The target was a bacterial phosphoribosyl-AMP cyclohydrolase, an enzyme of histidine biosynthesis. Its binding site was a largely hydrophobic patch of β-strands bordered by charged and polar loops.

Target sequence: MTDQLTRETVEPVVARARFDASGLLPAIIQQEGTKDVLMMGWMDAEALRRTLTEGRVTFWSRSRQEYWRKGDTSGHAQFVRAAALDCDDDVLLVTVEQIGAACHTGAHSCFEVDPLEPATASSSPSSGTTDPSGGPRA

Starting 91-residue minibinder: GPPRLFVRMRLGGRSVFMEAEPDLTPAEKERIKKAMRKVIELIRENNPGISKEEAAAMRARVDAAIDNGYPLPIDADVTAEDIEELEAAAQ

Predicted structure:
Amino acid sequence: MTDQLTRETVEPVVARARFDASGLLPAIIQQEGTKDVLMMGWMDAEALRRTLTEGRVTFWSRSRQEYWRKGDTSGHAQFVRAAALDCDDDVLLVTVEQIGAACHTGAHSCFEVDPLEPATASSSPSSGTTDPSGGPRA
Amino acid sequence: GPPRLFVRMRLGGRSVFMEAEPDLTPAEKERIKKAMRKVIELIRENNPGISKEEAAAMRARVDAAIDNGYPLPIDADVTAEDIEELEAAAQ
């Protein structure tokens, strides 16, 4: 992971992707850490190029015929942490850190009981961490 | 232009948002179905209590929704929270 793709090095990766007849590739967005699947969208070659080189997820909207980045309006941006094509090269998985409220209420109260303590740690530093994967039902 | 339309699919107790596309060709439908099989696979990897039978049911619901151009109300009850999530996903 020491080699970041740049505009000069991305083209072989973009060429490997198998876009459909409309020039589009489905992209699955997964949250780093929790592995929650957040959404799926479409990318053309330029959206893929931007996603792999700019550190933000860029989609192509078929209904609006334009590029868009999740979070440009809301602030809940998706920052790229890793990406991989599936074994057939026709689906992209992007692992992201999503910034901003993960909860629709905009608050930390959905999951935090000790909001004052974890400023210096990773995203789940509190002593209340119980979490084997597959945690409790919400 | 028209607003971006999103569908919310409840898969394994989680919400997965996808931009809805009118007028998909058969080839496009199949491409989305393949991608959604990967989504279900990822959900199952993160939730090992989901049985093979549950995963098959999820795939069938997704396939039907795509074939019918949505919306299939997989969850019939829509709350104010659900509406807020759909609106936020369109941002």
């Amino acid at each position: 992971m020491t080699d970041q793709l740049t505009r000069e090095t991305v083209e072989p990766v973009v060429a490997r992707a198998r876009f459909d007849a409309s020039g589009l590739l489905p992209a699955i967005i997964q949250q780093e850490g929790t592995k929650d699947v957040l959404m799926m969208g479409w990318m053309d070659a330029e959206a893929l190029r931007r996603t792999l080189t700019e550190g933000r997820v860029t989609f192509w909207s078929r209904s609006r015929q334009e590029y868009w980045r999740k979070g440009d309006t809301s602030g809940h941006a998706q920052f790229v942490r890793a990406a991989a094509l599936d074994c057939d090269d026709d689906v992209l998985l992007v692992t992201v850190e999503q910034i901003g409220a993960a909860c629709h209420t905009g608050a930390h109260s959905c999951f935090e009981v000790d909001p004052l303590e974890p400023a210096t740690a990773s995203s789940s530093p509190s002593s209340g961490t119980t979490d084997p994967s597959g945690g409790p039902r919400a | 232009g028209p607003p971006r339309l999103f569908v919310r699919m409840r898969l394994g107790g989680r919400s997965v948002f996808m931009e809805a596309e009118p007028d998909l060709t058969p080839a496009e439908k199949e491409r989305i179905k393949k991608a959604m099989r990967k989504v279900i696979e990822l959900i199952r990897e993160n939730n090992p209590g989901i049985s093979k039978e549950e995963a098959a049911a999820m795939r069938a619901r997704v396939d039907a929704a795509i074939d019918n151009g949505y919306p299939l109300p997989i969850d019939a009850d829509v709350t104010a929270e659900d509406i807020e999530e759909l609106e936020a996903a369109a941002q």

At the start, the binder's second strand paired with the target backbone at Met40. Its first helix lay across target Pro26, Ile28, Val37, Met40 and Trp42, with charged side chains reaching target Arg62, Asp88 and Asp90. All structures and effects described here came from computation, and none was measured experimentally. Each design was made from, and compared with, the best one so far, called the parent.

## Design 1: E19D/I43K

E19D/I43K was predicted to bind far worse than the parent. Binder Glu19, on the second strand, had hydrogen-bonded to target Ser61 and Ser63, while Ile43 on the first helix had rested against target Val37. The variant could not be placed reliably. Aspartate has less reach and lysine brings charge to a hydrophobic contact, so either could have been responsible.

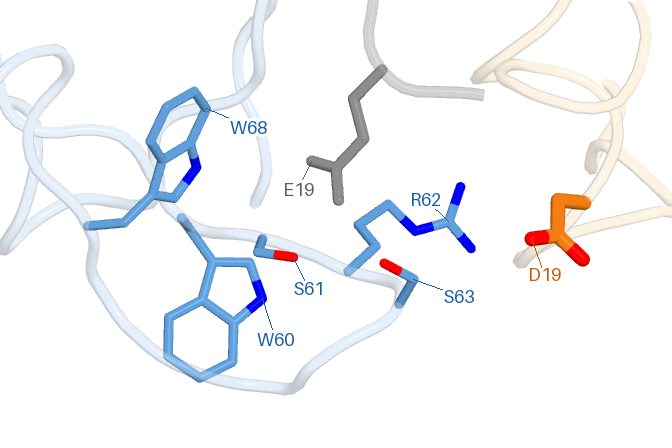
E19D overlaid on the parent's pose near target Ser61, Arg62 and Ser63, with the old side chain gray, the new one orange and target residues blue. Each close-up shows one of several predicted models, with close polar atoms joined by dashes; the text follows the consensus of the predictions, so the two can differ.

## Design 2: F17D/E19R

With F17D/E19R, predicted binding was much worse, and no dependable binding mode emerged. Binder Phe17 had supplied the backbone pairing with target Met40. Aspartate, a poor strand former, may have disturbed it, or arginine may have been repelled by target Arg62.

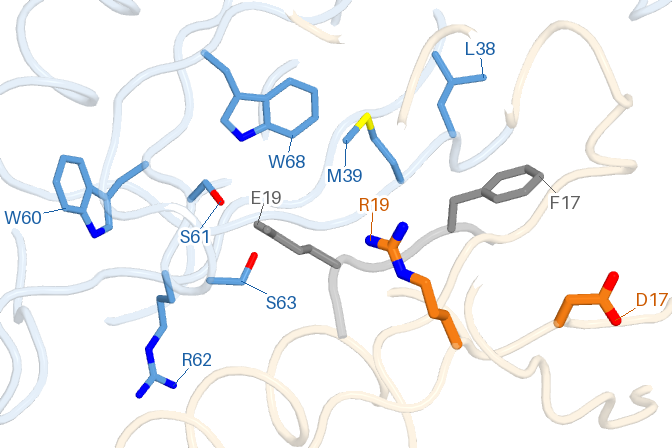
F17D/E19R overlaid on the parent's pose near target Leu38, Met39, Ser61 and Arg62.

## Design 3: E28K

E28K was predicted to bind worse. On the binder's first helix, Glu28 had formed a hydrogen bond with target Ser22 and a salt bridge with Arg62, despite lying near the like-charged Asp20. Lysine paired with that aspartate and touched target Trp42, but this apparently did not repay the lost interactions.

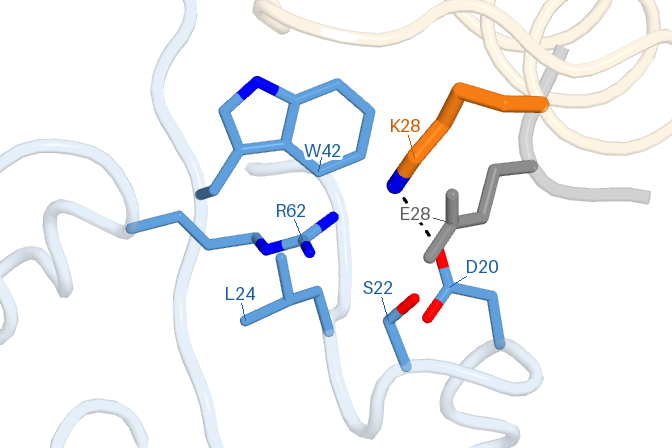
E28K among target Asp20, Ser22, Trp42 and Arg62.

## Design 4: Q91S

Q91S left predicted binding about the same and was not kept. The binder's last residue had only grazed target Trp68 and the loop around Ser74, and serine still just brushed Ser74. A new salt bridge between binder Lys34 and target Asp86 brought no evident benefit.

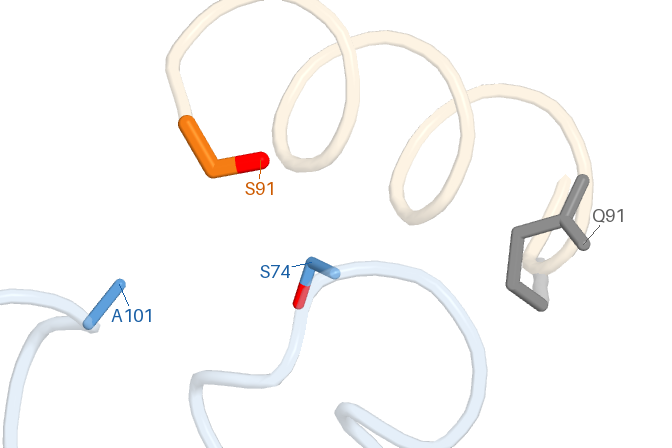
Q91S near target Ser74 and Ala101, with the parent overlaid on the new pose.

## Design 5: P3Q

P3Q was predicted to bind about as well as the parent, which stayed in place. Pro3, in the binder's opening loop, had scarcely reached target Ser63, and glutamine found no lasting contact, so there was probably little to lose.

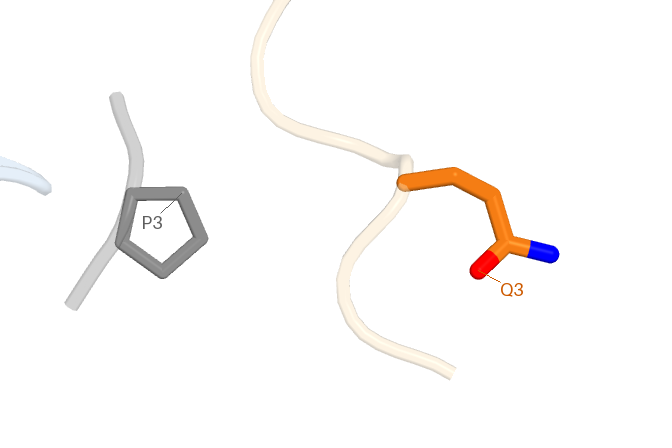
P3Q with the parent overlaid on the new pose and no target residue near enough to draw.

## Design 6: F17V/E81S

The prediction for F17V/E81S was worse binding. Binder Val17 preserved the backbone bond to target Met40, while Ser81 on the third strand lost glutamate's contact with target His104. Either that loss or the removal of the aromatic ring could have mattered.

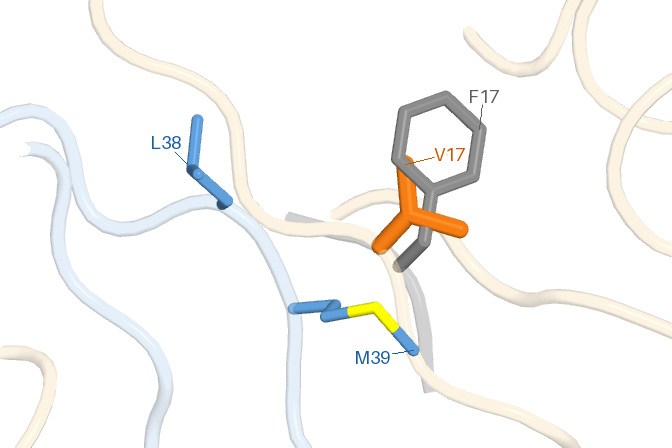
F17V beside target Leu38 and Met39.

## Design 7: F17Y/R31M

F17Y/R31M was predicted to bind better and became the parent. Binder Tyr17 made backbone hydrogen bonds with target Leu38 as well as Met40. On the first helix, Met31 gave up arginine's hydrogen bonds to the backbone of target Arg18 and Asp90, stayed against Asp20 and Pro26, and added Trp42. Longer strand pairing and methionine's fit against an aromatic ring were both plausible contributors, but they were not tested separately.

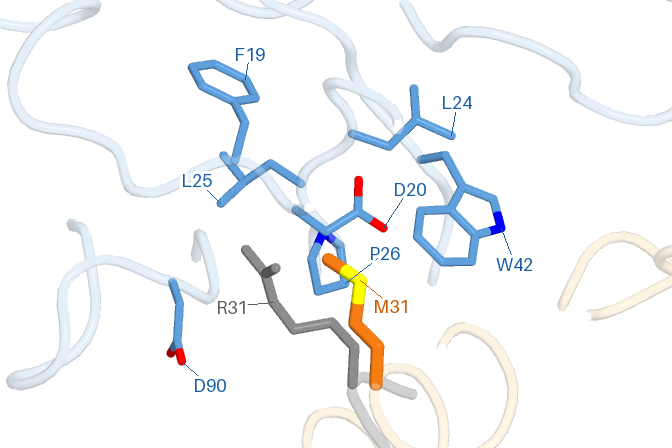
R31M among target Asp20, Pro26, Trp42 and Asp90.

## Design 8: Y17F/E21L

Y17F/E21L made little difference to predicted binding and was dropped. Binder Phe17 lost the backbone bond to target Leu38 but touched Cys110. In the loop after the second strand, Leu21 replaced a salt bridge to target Arg62 with packing against both Arg62 and Trp42. Gains and losses may have cancelled.

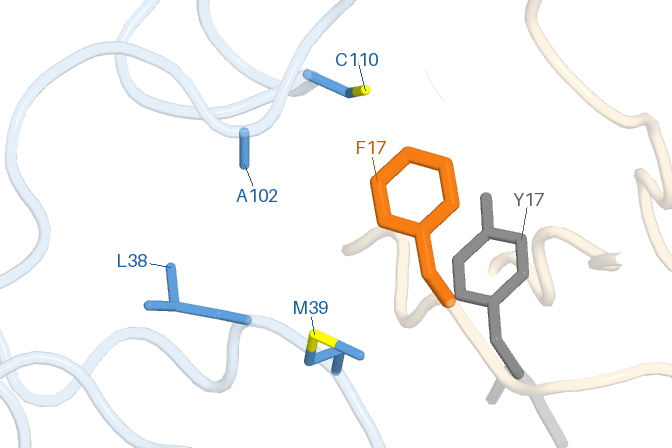
Y17F near target Leu38, Met39, Ala102 and Cys110.

## Design 9: R14Q

R14Q was predicted to bind better and was carried forward. On the binder's second strand, Arg14 had formed a salt bridge with target Asp36. Glutamine lay against that aspartate and hydrogen-bonded to the backbone of target Val37. A bond to the relatively fixed backbone may have secured the strand better than a flexible charge pair.

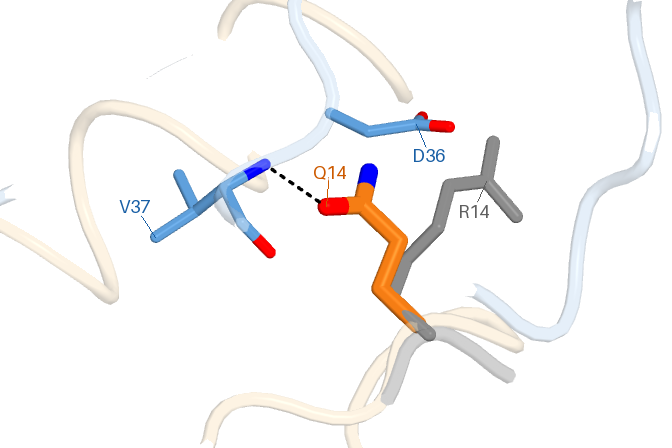
R14Q beside target Asp36 and Val37.

## Design 10: P3A/V39I

Predicted binding held steady with P3A/V39I, and neither change was kept. On the binder's first helix, Ile39 retained valine's contacts with target Ile28 and Val37 and also reached Met40. Binder Ala3 made no stable contact, and neighboring Pro2 lost its backbone hydrogen bond to target Arg64. The hydrophobic patch seemed to tolerate an extra methyl group.

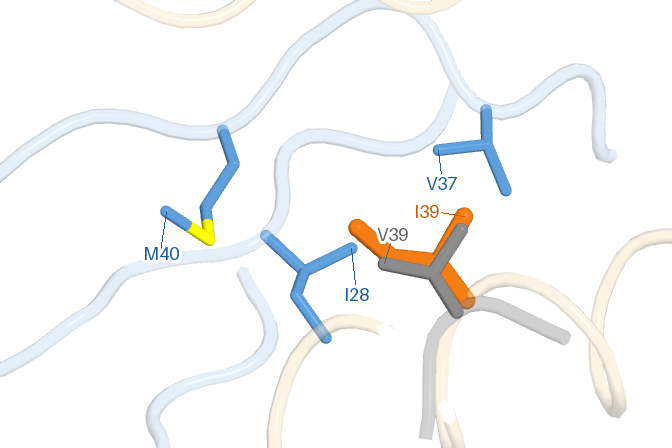
V39I against target Ile28, Val37 and Met40.

## Design 11: M31R/K34R

M31R/K34R was predicted to bind worse. Binder Arg31 recovered its bonds to the backbone of target Arg18 and Asp90. One helical turn away, however, Arg34 hardly reached the target, whereas lysine had formed salt bridges with Asp88 and Asp90. The helix also lost packing against target Val37 and Val91. The missing salt bridges were a likely cause, though K34R was not tested alone.

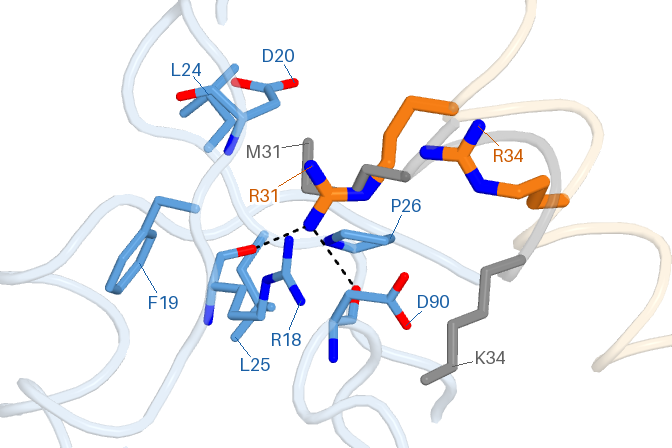
M31R/K34R near target Arg18, Asp20, Pro26 and Asp90.

## Design 12: E21D/M31R

E21D/M31R came out level with the parent in predicted binding and was not adopted. Binder Asp21 kept the salt bridge to target Arg62, and Arg31 again bonded to the target backbone. Arginine was thus tolerable at position 31 in this combination, which pointed further toward K34R as the costly change in design 11.

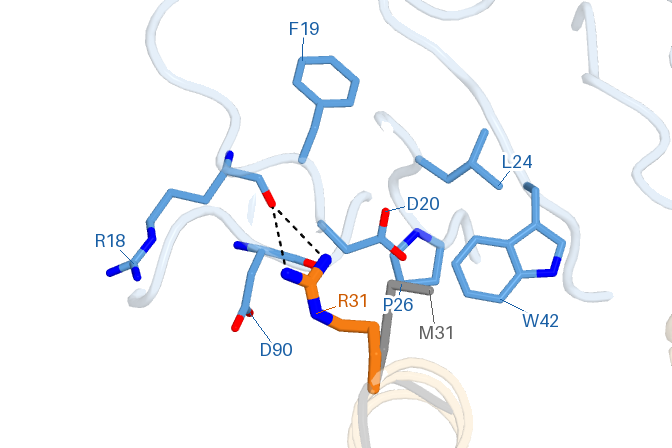
M31R among target Arg18, Asp20, Pro26, Trp42 and Asp90.

## Design 13: A35M

A35M gave worse predicted binding. Ala35, on the binder's first helix, had nestled against target Pro26, Met40 and Val91. Methionine reached Ile28 in place of Val91, and the binder shifted: its Arg4 and Phe6 left target Trp68, and Arg4 lost its salt bridge to target Glu66. The larger side chain probably did not fit where the helix lay so close.

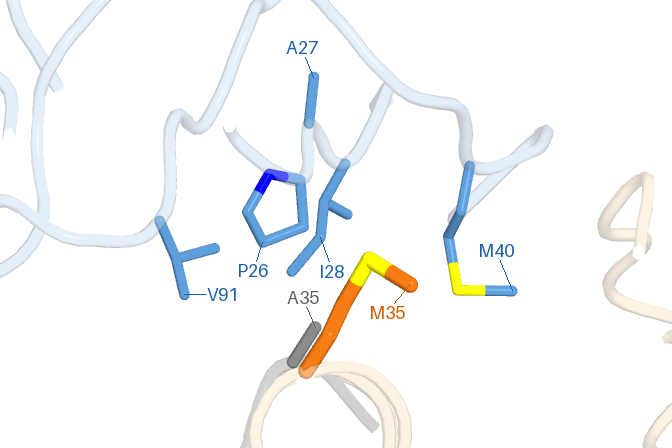
A35M among target Pro26, Ile28, Met40 and Val91.

## Design 14: E21F/I32E

E21F/I32E was predicted to bind better and became the parent. Binder Phe21 lay against target Arg62 and Ser63, while Glu32 on the first helix kept isoleucine's contact with target Trp42 and formed a salt bridge with Arg62, which binder positions 21 and 28 no longer did. The pose shifted, and binder Glu19 traded its bonds to target Ser61 and Ser63 for backbone bonds with Met40 and Arg62. The changes may have cooperated, giving the arginine both an aromatic neighbor and a new acidic partner.

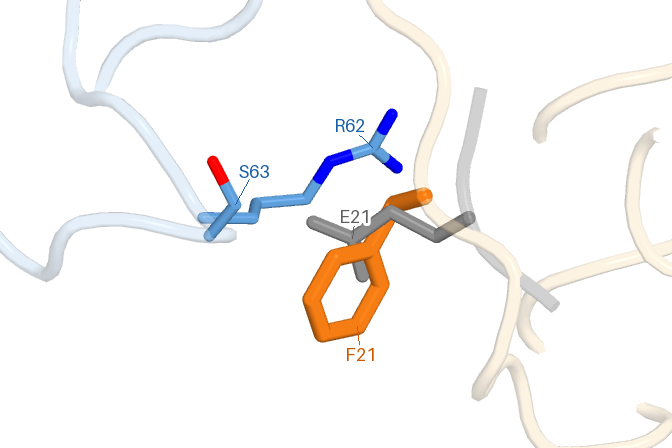
E21F beside target Arg62 and Ser63.

## Design 15: E19Y/V39W

For E19Y/V39W, predicted binding was far worse, with no trustworthy model of the complex. Binder Glu19 had engaged target Met40 through its backbone and Arg62 through hydrogen bonds and a salt bridge, and Val39 had sat against target Ile28. Tyrosine removed the charge, and tryptophan may have overfilled a space that had accepted isoleucine.

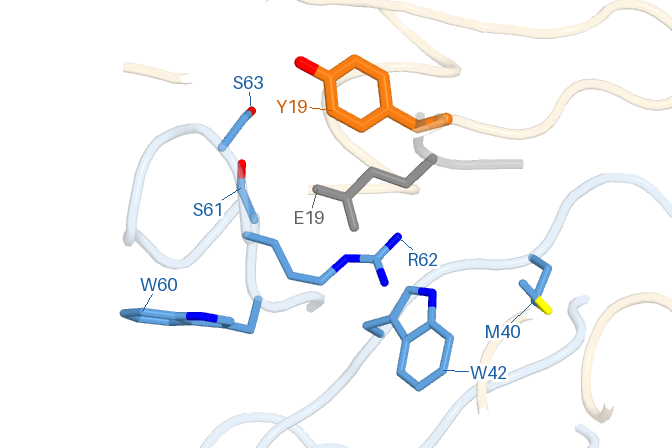
E19Y overlaid on the parent's pose near target Met40, Trp42, Ser61 and Arg62.

## Design 16: F21D/E87F

F21D/E87F was predicted to bind much like the parent and was set aside. Binder Asp21 formed a salt bridge with target Arg62, and Glu19 returned from its newer backbone bonds to target Ser61 and Ser63. On the third helix, Phe87 lost glutamate's salt bridge to target Lys70. Both arrangements around Arg62 appeared workable.

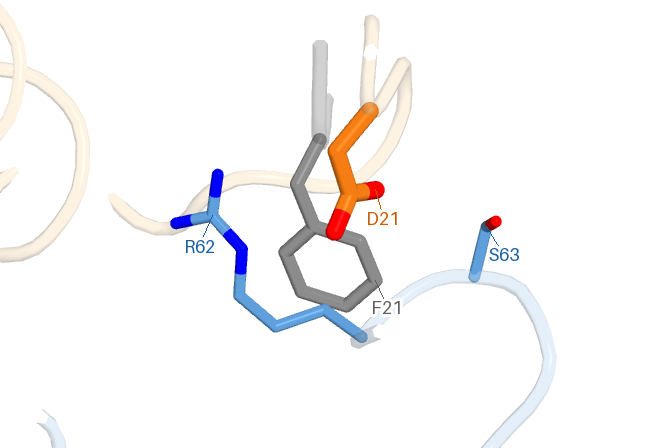
F21D beside target Arg62 and Ser63.

## Design 17: G1Y/E32D

G1Y/E32D left predicted binding essentially unchanged, so the parent was retained. The binder's first residue had no consistent contact as either glycine or tyrosine. Asp32 still touched target Trp42 and paired with Arg62, suggesting that either acid could reach.

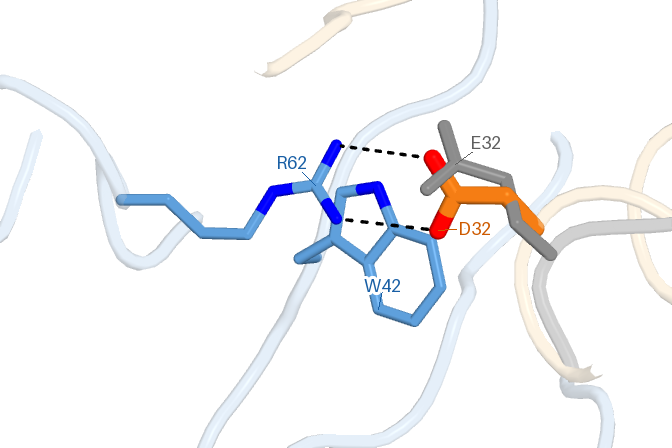
E32D near target Trp42 and Arg62, with the parent overlaid on the new pose.

## The best design and what the target favored

Design 14 was the best overall. It carried R14Q/F17Y/E21F/R31M/I32E and was predicted to bind far better than the starting binder, with a confidently modelled interface.

Final sequence: GPPRLFVRMRLGGQSVYMEAFPDLTPAEKEMEKKAMRKVIELIRENNPGISKEEAAAMRARVDAAIDNGYPLPIDADVTAEDIEELEAAAQ

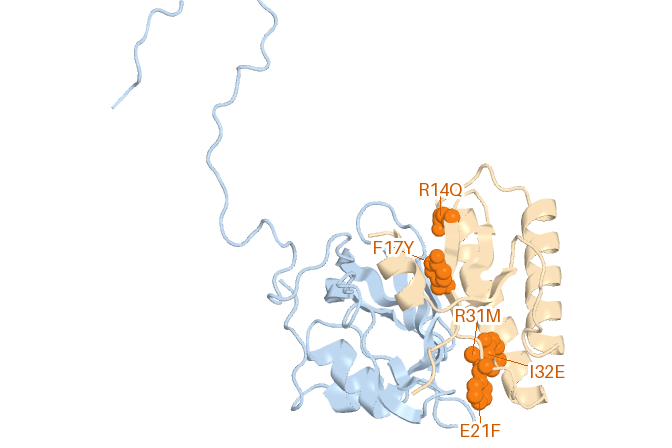
The final complex, with the target pale blue, the binder pale orange and the side chains that differ from the start as orange spheres.

The predictions favored a binder strand bonded to the target backbone from Val37 to Met40. Glutamine at binder position 14 was the only change to help on its own. The leading designs all had an aromatic residue at 17 and glutamate at 19. Every replacement of Glu19 fared far worse, although each came with a second change.

On the first helix, the predictions favored compact hydrophobic residues facing target Pro26, Ile28, Val37 and Met40: alanine at binder position 35, valine or isoleucine at 39, and the original Leu42 and Ile43. Lysine at 34 suited target Asp88 and Asp90, while 31 accepted methionine or arginine. Around target Arg62, the favored binder had glutamate at 28 and either acid at 32, with more freedom at 21.

The changes to avoid, by these predictions, were extra bulk at binder position 35 and lysine at 28. Paired changes also cautioned against aspartate or valine at 17, arginine at 34, tryptophan at 39 and lysine at 43. Changes near the binder's chain ends brought no predicted gain.